Researcher: The target is a DUF1828 domain-containing protein from Caudoviricetes sp.

Target sequence: MMTQTNTSKLTEDWQYRLPYAASFDQVNDSCIRFHSSLPDIFDDEYTLLIKLQPTAYVITDQGYTIWNLQTKGFQFYRLDTLSKQRIKNFLNINQVVLSIANDELSKTVFTSKDVPGALNAVLSAMIKIVDVYHRNF

Starting nanobody, numbered sequentially: QVQLVESGGGLVQAGDSLRLSCAASGRTDSLYAMGWFRQAPGKERERVASIRLSDGITDYADSVKGRFTISRDNAKRTLYLQMNTLKPEDTAVYYCAAKAKGRLDYWGQGTQVTVSS

Structure prediction before any mutation:
């Protein structure tokens, strides 16, 4: 009994945890915060902003991924060529922009139905950069 | 080109409040974010709170949500951290930090906060 696989229990736990694992809160009239429930380098949850613009939705980490890593000695400019290329390729495939001016990771979409995919793309980019940092540490 | 000076640290008892200030001077028009970080003895420096200067949007570490409030006085170019319901775990050197265009970081020298039980 105790060692028996219970697929109904696994299915129920997955469905319950999935809705519980992510949430949104209104920051102001034009911004919504997404809470991923995944731990970042400080053991806080990764969060993203969804900026509501007149004709678009901008998903952004606000530049905090790279800034937070810099407090631990990370310098994007000093990554070796292969590591830089891995990040650039990952960003390109996911259509995520890294701003040179402020290190912001962002993706812009034009309908609300595309927002979940954009959240996943930017979150994946944040995690990829953290992974590159860890492999070079 | 940008100087950050923290003040307001000290020794307090658990449950007390404390307000940290960070005066920014110099060429501050290129700053786009400011924040507070802290480092306890024997631990890594960690983020506490941050604010984007263009829109005032704030972000907090999970351990301080609901207890700490970051704010800025635009006229005085001063960043604040209101720390309520302080715990011994909040004991650390608190650093003011700012991020500018061109990937420039600025850091203050830090102010000690000690919370006794």
């Amino acid at each position: 009994m105790m060692t028996q696989t219970n697929t109904s229990k696994l299915t129920e736990d997955w469905q319950y945890r999935l809705p519980y694992a992510a949430s949104f809160d209104q920051v102001n009239d034009s911004c919504i915060r997404f809470h991923s429930s995944l731990p970042d380098i400080f053991d806080d949850e990764y969060t993203l902003l969804i900026k509501l613009q007149p004709t678009a939705y901008v998903i952004t980490d606000q530049g905090y991924t790279i800034w937070n890593l810099q407090t631990k000695g990370f310098q994007f400019y000093r990554l070796d060529t292969l590591s830089k290329q891995r990040i650039k390729n990952f960003l390109n495939i996911n259509q995520v922009v890294l701003s040179i001016a402020n290190d912001e990771l962002s993706k812009t979409v034009f309908t609300s139905k595309d927002v979940p995919g954009a959240l996943n793309a930017v979150l994946s980019a944040m995690i990829k950069i953290v992974d590159v940092y860890h492999r070079n540490f | 080109q940008v100087q950050l000076v923290e003040s307001g640290g000290g020794l307090v008892q658990a449950g007390d409040s404390l307000r940290l200030s960070c005066a920014a001077s110099g060429r501050t028009d290129s700053l786009y974010a400011m924040g507070w970080f802290r480092q306890a003895p024997g631990k890594e420096r960690e983020r506490v709170a941050s604010i984007r200067l263009s829109d005032g949007i704030t972000d907090y570490a999970d351990s301080v949500k609901g207890r700490f409030t970051i704010s800025r006085d635009n006229a005085k170019r001063t960043l604040y951290l209101q720390m309520n319901t302080l715990k011994p775990e909040d004991t650390a050197v608190y650093y003011c930090a700012a991020k500018a265009k061109g990937r420039l970081d600025y850091w203050g020298q830090g102010t000690q906060v000690t919370v006794s039980s």

Modeller: All structures and outcomes here are computed, so experiments might show different effects on binding.

Researcher: What does Tyr32Phe/Arg52Ser/Thr58Leu/Arg103Leu do to the nanobody?

Modeller: It is predicted to destabilize the complex severely, so the start remains the working design. The swaps remove Tyr32's hydrogen bond to the target's Asn102 backbone and the salt bridges from Arg52 and Arg103 to its Glu104 and Asp103. No reliable binding arrangement emerges, and no single swap can be blamed.

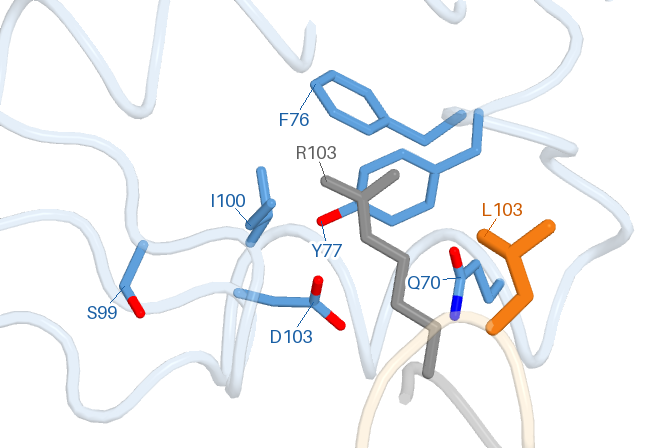
Arg103Leu, with the old side chain gray, the new one orange, and target residues including Gln70, Phe76 and Asp103 blue. These views use one predicted model apiece and draw its polar contacts as dashes; the text follows the consensus of the predictions, so the two can differ.

Researcher: And Arg52Leu/Asp105Ala, in CDR2 and CDR3?

Modeller: This candidate is strongly favored by the calculation and becomes the working design. Leu52 still rests against the target's Gln62, giving up arginine's hydrogen bond and salt bridge but also its closeness to the positive Lys51. Ala105, like the aspartate, only grazes target Trp67 and Gln70. Shedding awkwardly placed charges may help, though the swaps come together.

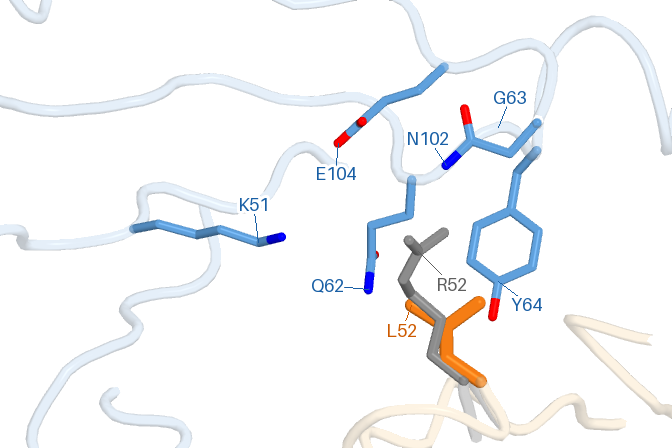
Arg52Leu with target Lys51, Gln62, Tyr64 and Glu104.

Researcher: What about Ser50Val/Asp59Tyr/Arg103Lys/Ala105Leu?

Modeller: It is predicted to diminish binding and is set aside. Tyr59 gains a hydrogen bond to target Gln62, and Leu105 lies against Trp67, Gln70 and Thr71. However, Val50 cannot make serine's hydrogen bond to Tyr64, and Lys103 keeps the salt bridge but loses contact with Phe76. Those losses may outweigh the gains.

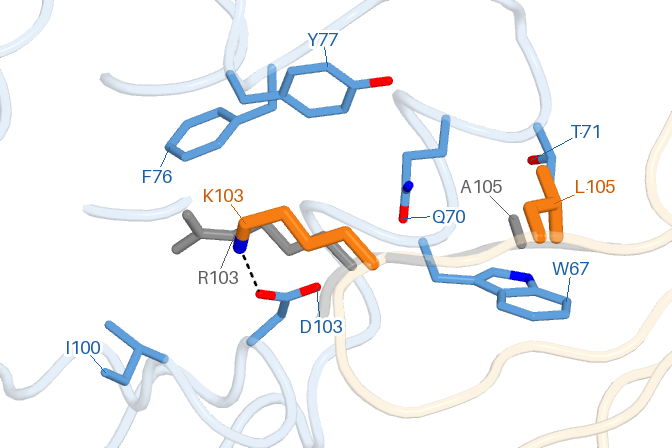
Arg103Lys/Ala105Leu with target Trp67, Gln70, Thr71, Phe76 and Asp103.

Researcher: How does Tyr32Arg/Ala97Pro fare?

Modeller: The calculation strongly disfavors it, and the working design stands. Tyr32 in CDR1 lay against target Asn102, while Ala97 just brushed Trp67. Proline could distort the base of CDR3, or arginine could suit its site poorly, but the complex is too uncertain to tell.

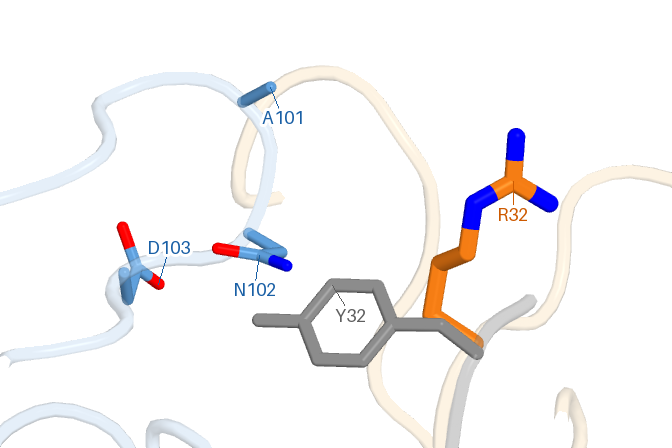
Tyr32Arg with target Ala101, Asn102 and Asp103.

Researcher: Leu52Asp by itself?

Modeller: It is predicted to destabilize the complex greatly, so leucine stays. A neutral side chain against target Gln62 becomes a carboxylate, and no dependable arrangement is found. Partly burying a negative charge, with the target's Glu104 in the vicinity, is a plausible cause.

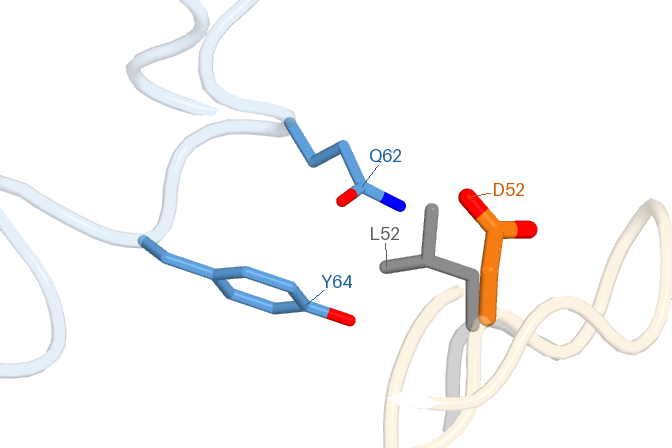
Leu52Asp with target Gln62 and Tyr64.

Researcher: What happens with Ser50Phe/Leu52Thr/Lys99Ala/Arg103Ala?

Modeller: Predicted binding is sharply diminished, and nothing carries forward. The alanines remove Lys99's contacts with target Trp67 and Gln70, along with the salt bridges from Lys99 and Arg103 to Asp103. Phenylalanine also puts bulk where serine met Tyr64. Any of these could matter, as the model cannot place this binder reliably.

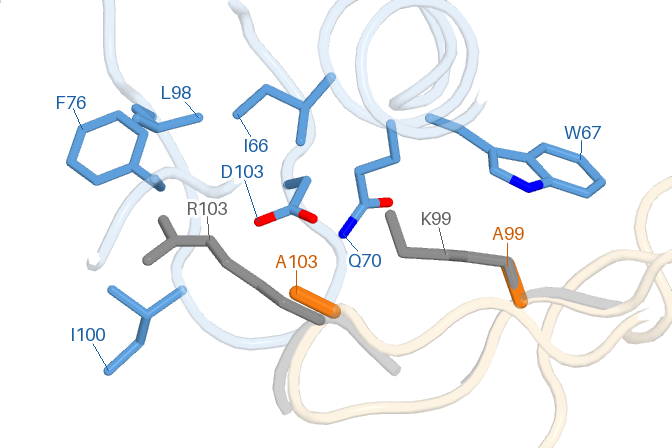
Lys99Ala/Arg103Ala, laid onto the earlier design's pose, with target Trp67, Gln70, Phe76 and Asp103.

Researcher: And Thr58Tyr/Ala98Ile/Arg103Ser/Ala105Val?

Modeller: The calculation disfavors this candidate, so it is dropped. Tyr58 keeps the backbone hydrogen bond to target Arg33, Ile98 still only skims Trp67, and Val105 fits more closely against Trp67 and Gln70. Ser103 reaches Tyr77 but gives up Phe76 and the Asp103 salt bridge, which may be the main cost.

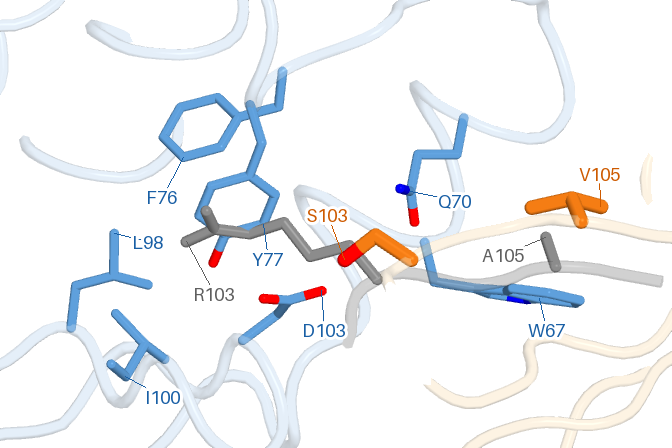
Arg103Ser/Ala105Val with target Trp67, Gln70, Phe76, Tyr77 and Asp103.

Researcher: What does Leu52Gly do?

Modeller: Predicted binding is essentially unchanged, and leucine is kept. The contact with target Gln62 goes, as does Ser50's hydrogen bond to Tyr64, while the binder's Arg47 and Asp55 gain salt bridges to Asp44 and Lys51. Leucine's bulk thus seems dispensable, suggesting that its earlier contribution, if any, lay in replacing arginine.

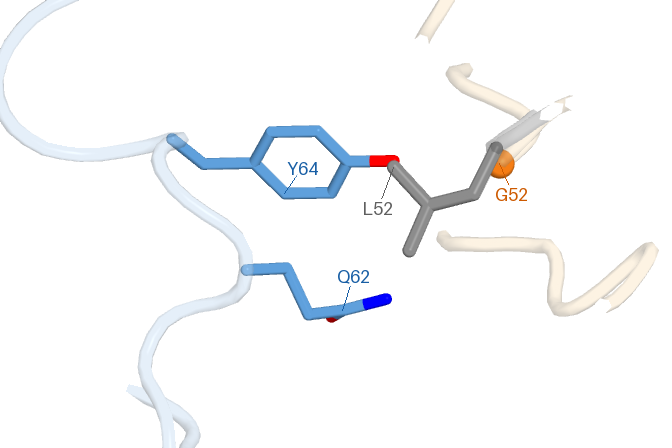
Leu52Gly with target Gln62 and Tyr64.

Researcher: And Ser50Gly, also in CDR2?

Modeller: That swap is predicted to destabilize the complex, so serine stays. Serine sits against target Tyr64 and hydrogen-bonds to it, whereas glycine hardly reaches it. The binder's Arg103 also loses its backbone hydrogen bond to Gln70. New contacts elsewhere apparently fail to compensate.

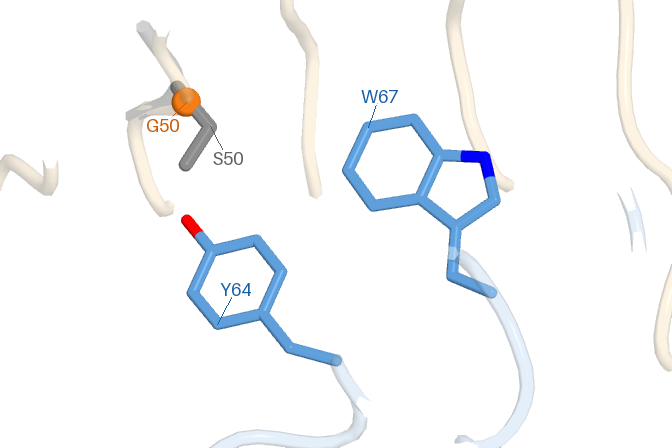
Ser50Gly with target Tyr64 and Trp67.

Researcher: What about Ala97Met alone?

Modeller: It is heavily disfavored by the calculation and is discarded. Alanine's faint contact with target Trp67 explains little, and methionine yields no trustworthy complex. There may simply be no room for a long side chain at the base of CDR3.

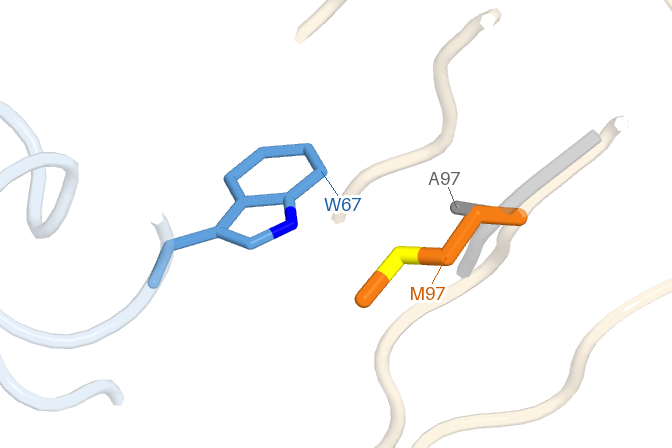
Ala97Met with target Trp67.

Researcher: How about Gly35Tyr/Ser50Asp/Ile51Val/Ala97Val?

Modeller: These are predicted to diminish binding drastically, leaving the working design as it is. The binder's Gly35 and Ala97 lay at the edge of target Trp67, and its Ser50 and Ile51 beside Tyr64. Extra bulk or a new charge could disrupt this aromatic patch, but without a credible structure the cause stays open.

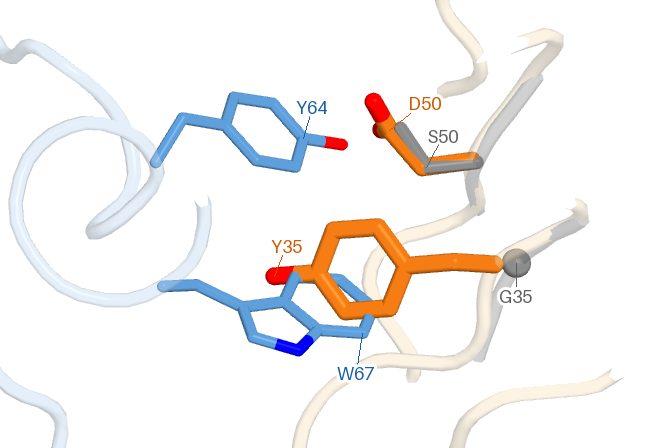
Ser50Asp/Gly35Tyr, laid onto the earlier design's pose, with target Tyr64 and Trp67.

Researcher: What if Ala105Asp restores the original residue?

Modeller: The reversal is disfavored by the calculation, so alanine remains, and this isolates a benefit from the earlier Asp105Ala swap. Both residues only graze target Trp67 and Gln70, so contacts do not explain it. Perhaps a carboxylate there loses water without gaining a partner.

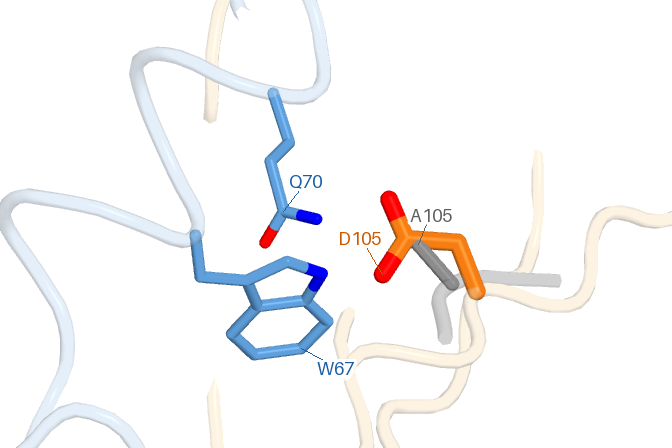
Ala105Asp with target Trp67 and Gln70.

Researcher: And Gly102Val/Arg103His in CDR3?

Modeller: The calculation is about neutral, and the pair is not adopted. Val102 forms a backbone hydrogen bond with target Ala101. His103 trades the Asp103 salt bridge for a hydrogen bond, and Phe76 for Tyr77 and Ile100. In this pairing, the salt bridge seems replaceable.

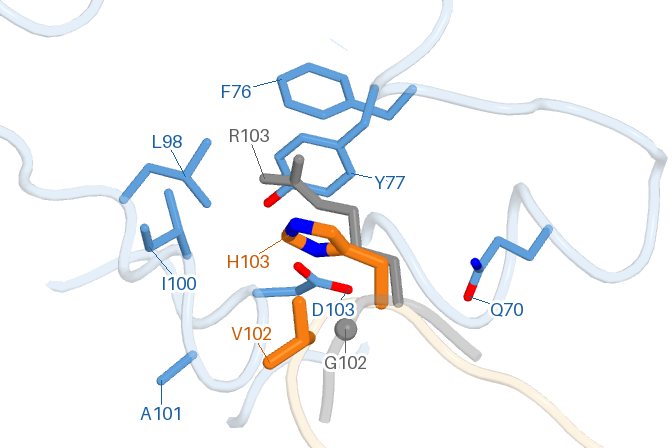
Gly102Val/Arg103His with target Gln70, Tyr77, Ile100, Ala101 and Asp103.

Researcher: What comes of Asp59Thr?

Modeller: It is predicted to boost binding and joins the working design. Both side chains lie against target Tyr64, but the binder's framework Arg47 now also contacts Tyr64 and Trp67. A neutral residue may suit the aromatic ring better, or let Arg47 settle against it.

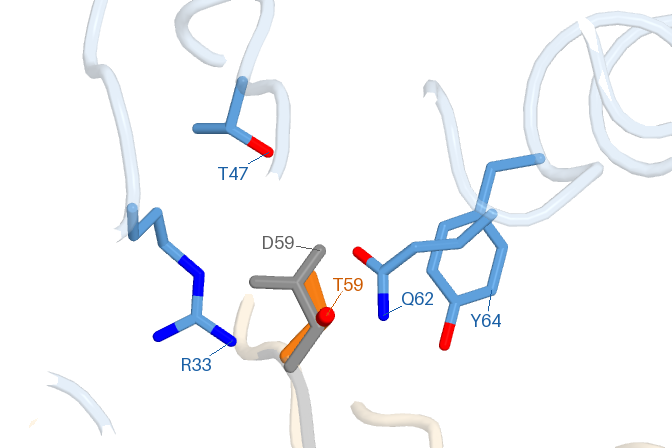
Asp59Thr with target Arg33, Gln62 and Tyr64.

Researcher: And Tyr32Ile/Leu52His/Ala100Gly/Leu104Arg?

Modeller: This candidate is predicted to stabilize the complex and becomes the working design. His52 contacts target Gln62 and Tyr64 and hydrogen-bonds with both, while the binder's Asp55 gains bonds to Lys51 and Gln62. Ile32 stays against Asn102 without tyrosine's hydrogen bond, and Thr59 loses touch with Tyr64. Positions 100 and 104 make no lasting target contact before or after. The polar network around His52 is a plausible source of the gain, but no swap is isolated.

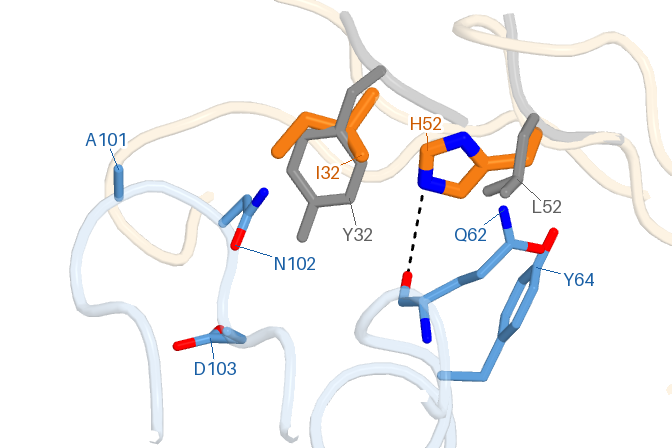
Leu52His/Tyr32Ile with target Gln62, Tyr64 and Asn102.

Researcher: Which design is best overall?

Modeller: That last one, which the calculation favors far above the start. It carries Tyr32Ile/Arg52His/Asp59Thr/Ala100Gly/Leu104Arg/Asp105Ala.

Final sequence: QVQLVESGGGLVQAGDSLRLSCAASGRTDSLIAMGWFRQAPGKERERVASIHLSDGITTYADSVKGRFTISRDNAKRTLYLQMNTLKPEDTAVYYCAAKGKGRRAYWGQGTQVTVSS

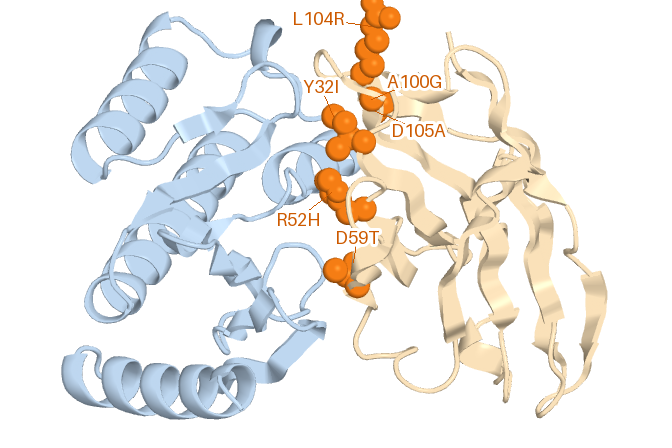
The final complex, with the target pale blue, the binder pale orange and side chains that differ from the start as orange spheres.

Researcher: What does this target want from a binder?

Modeller: The predictions favor small or neutral residues around the target's helical Tyr64 and Trp67: serine at binder position 50, threonine at 59, and alanine at 97 and 105. Position 52 accommodates leucine or glycine, and histidine in the best design.

In that design, Lys99 and Arg103 pair with target Asp103, Ile57 covers Val27, Cys31 and Leu49, and Asp55 meets Lys51. The framework contributes too, with Phe37 against target Phe42 and Thr71, Glu44 paired with Lys72, and Arg47 with Asp40 and Asp44, though no candidate alters these framework residues.

The predictions argue against aspartate at binder positions 52, 59 and 105, glycine at 50, methionine at 97 and, less certainly, replacing Arg103 with a side chain that cannot bond to target Asp103.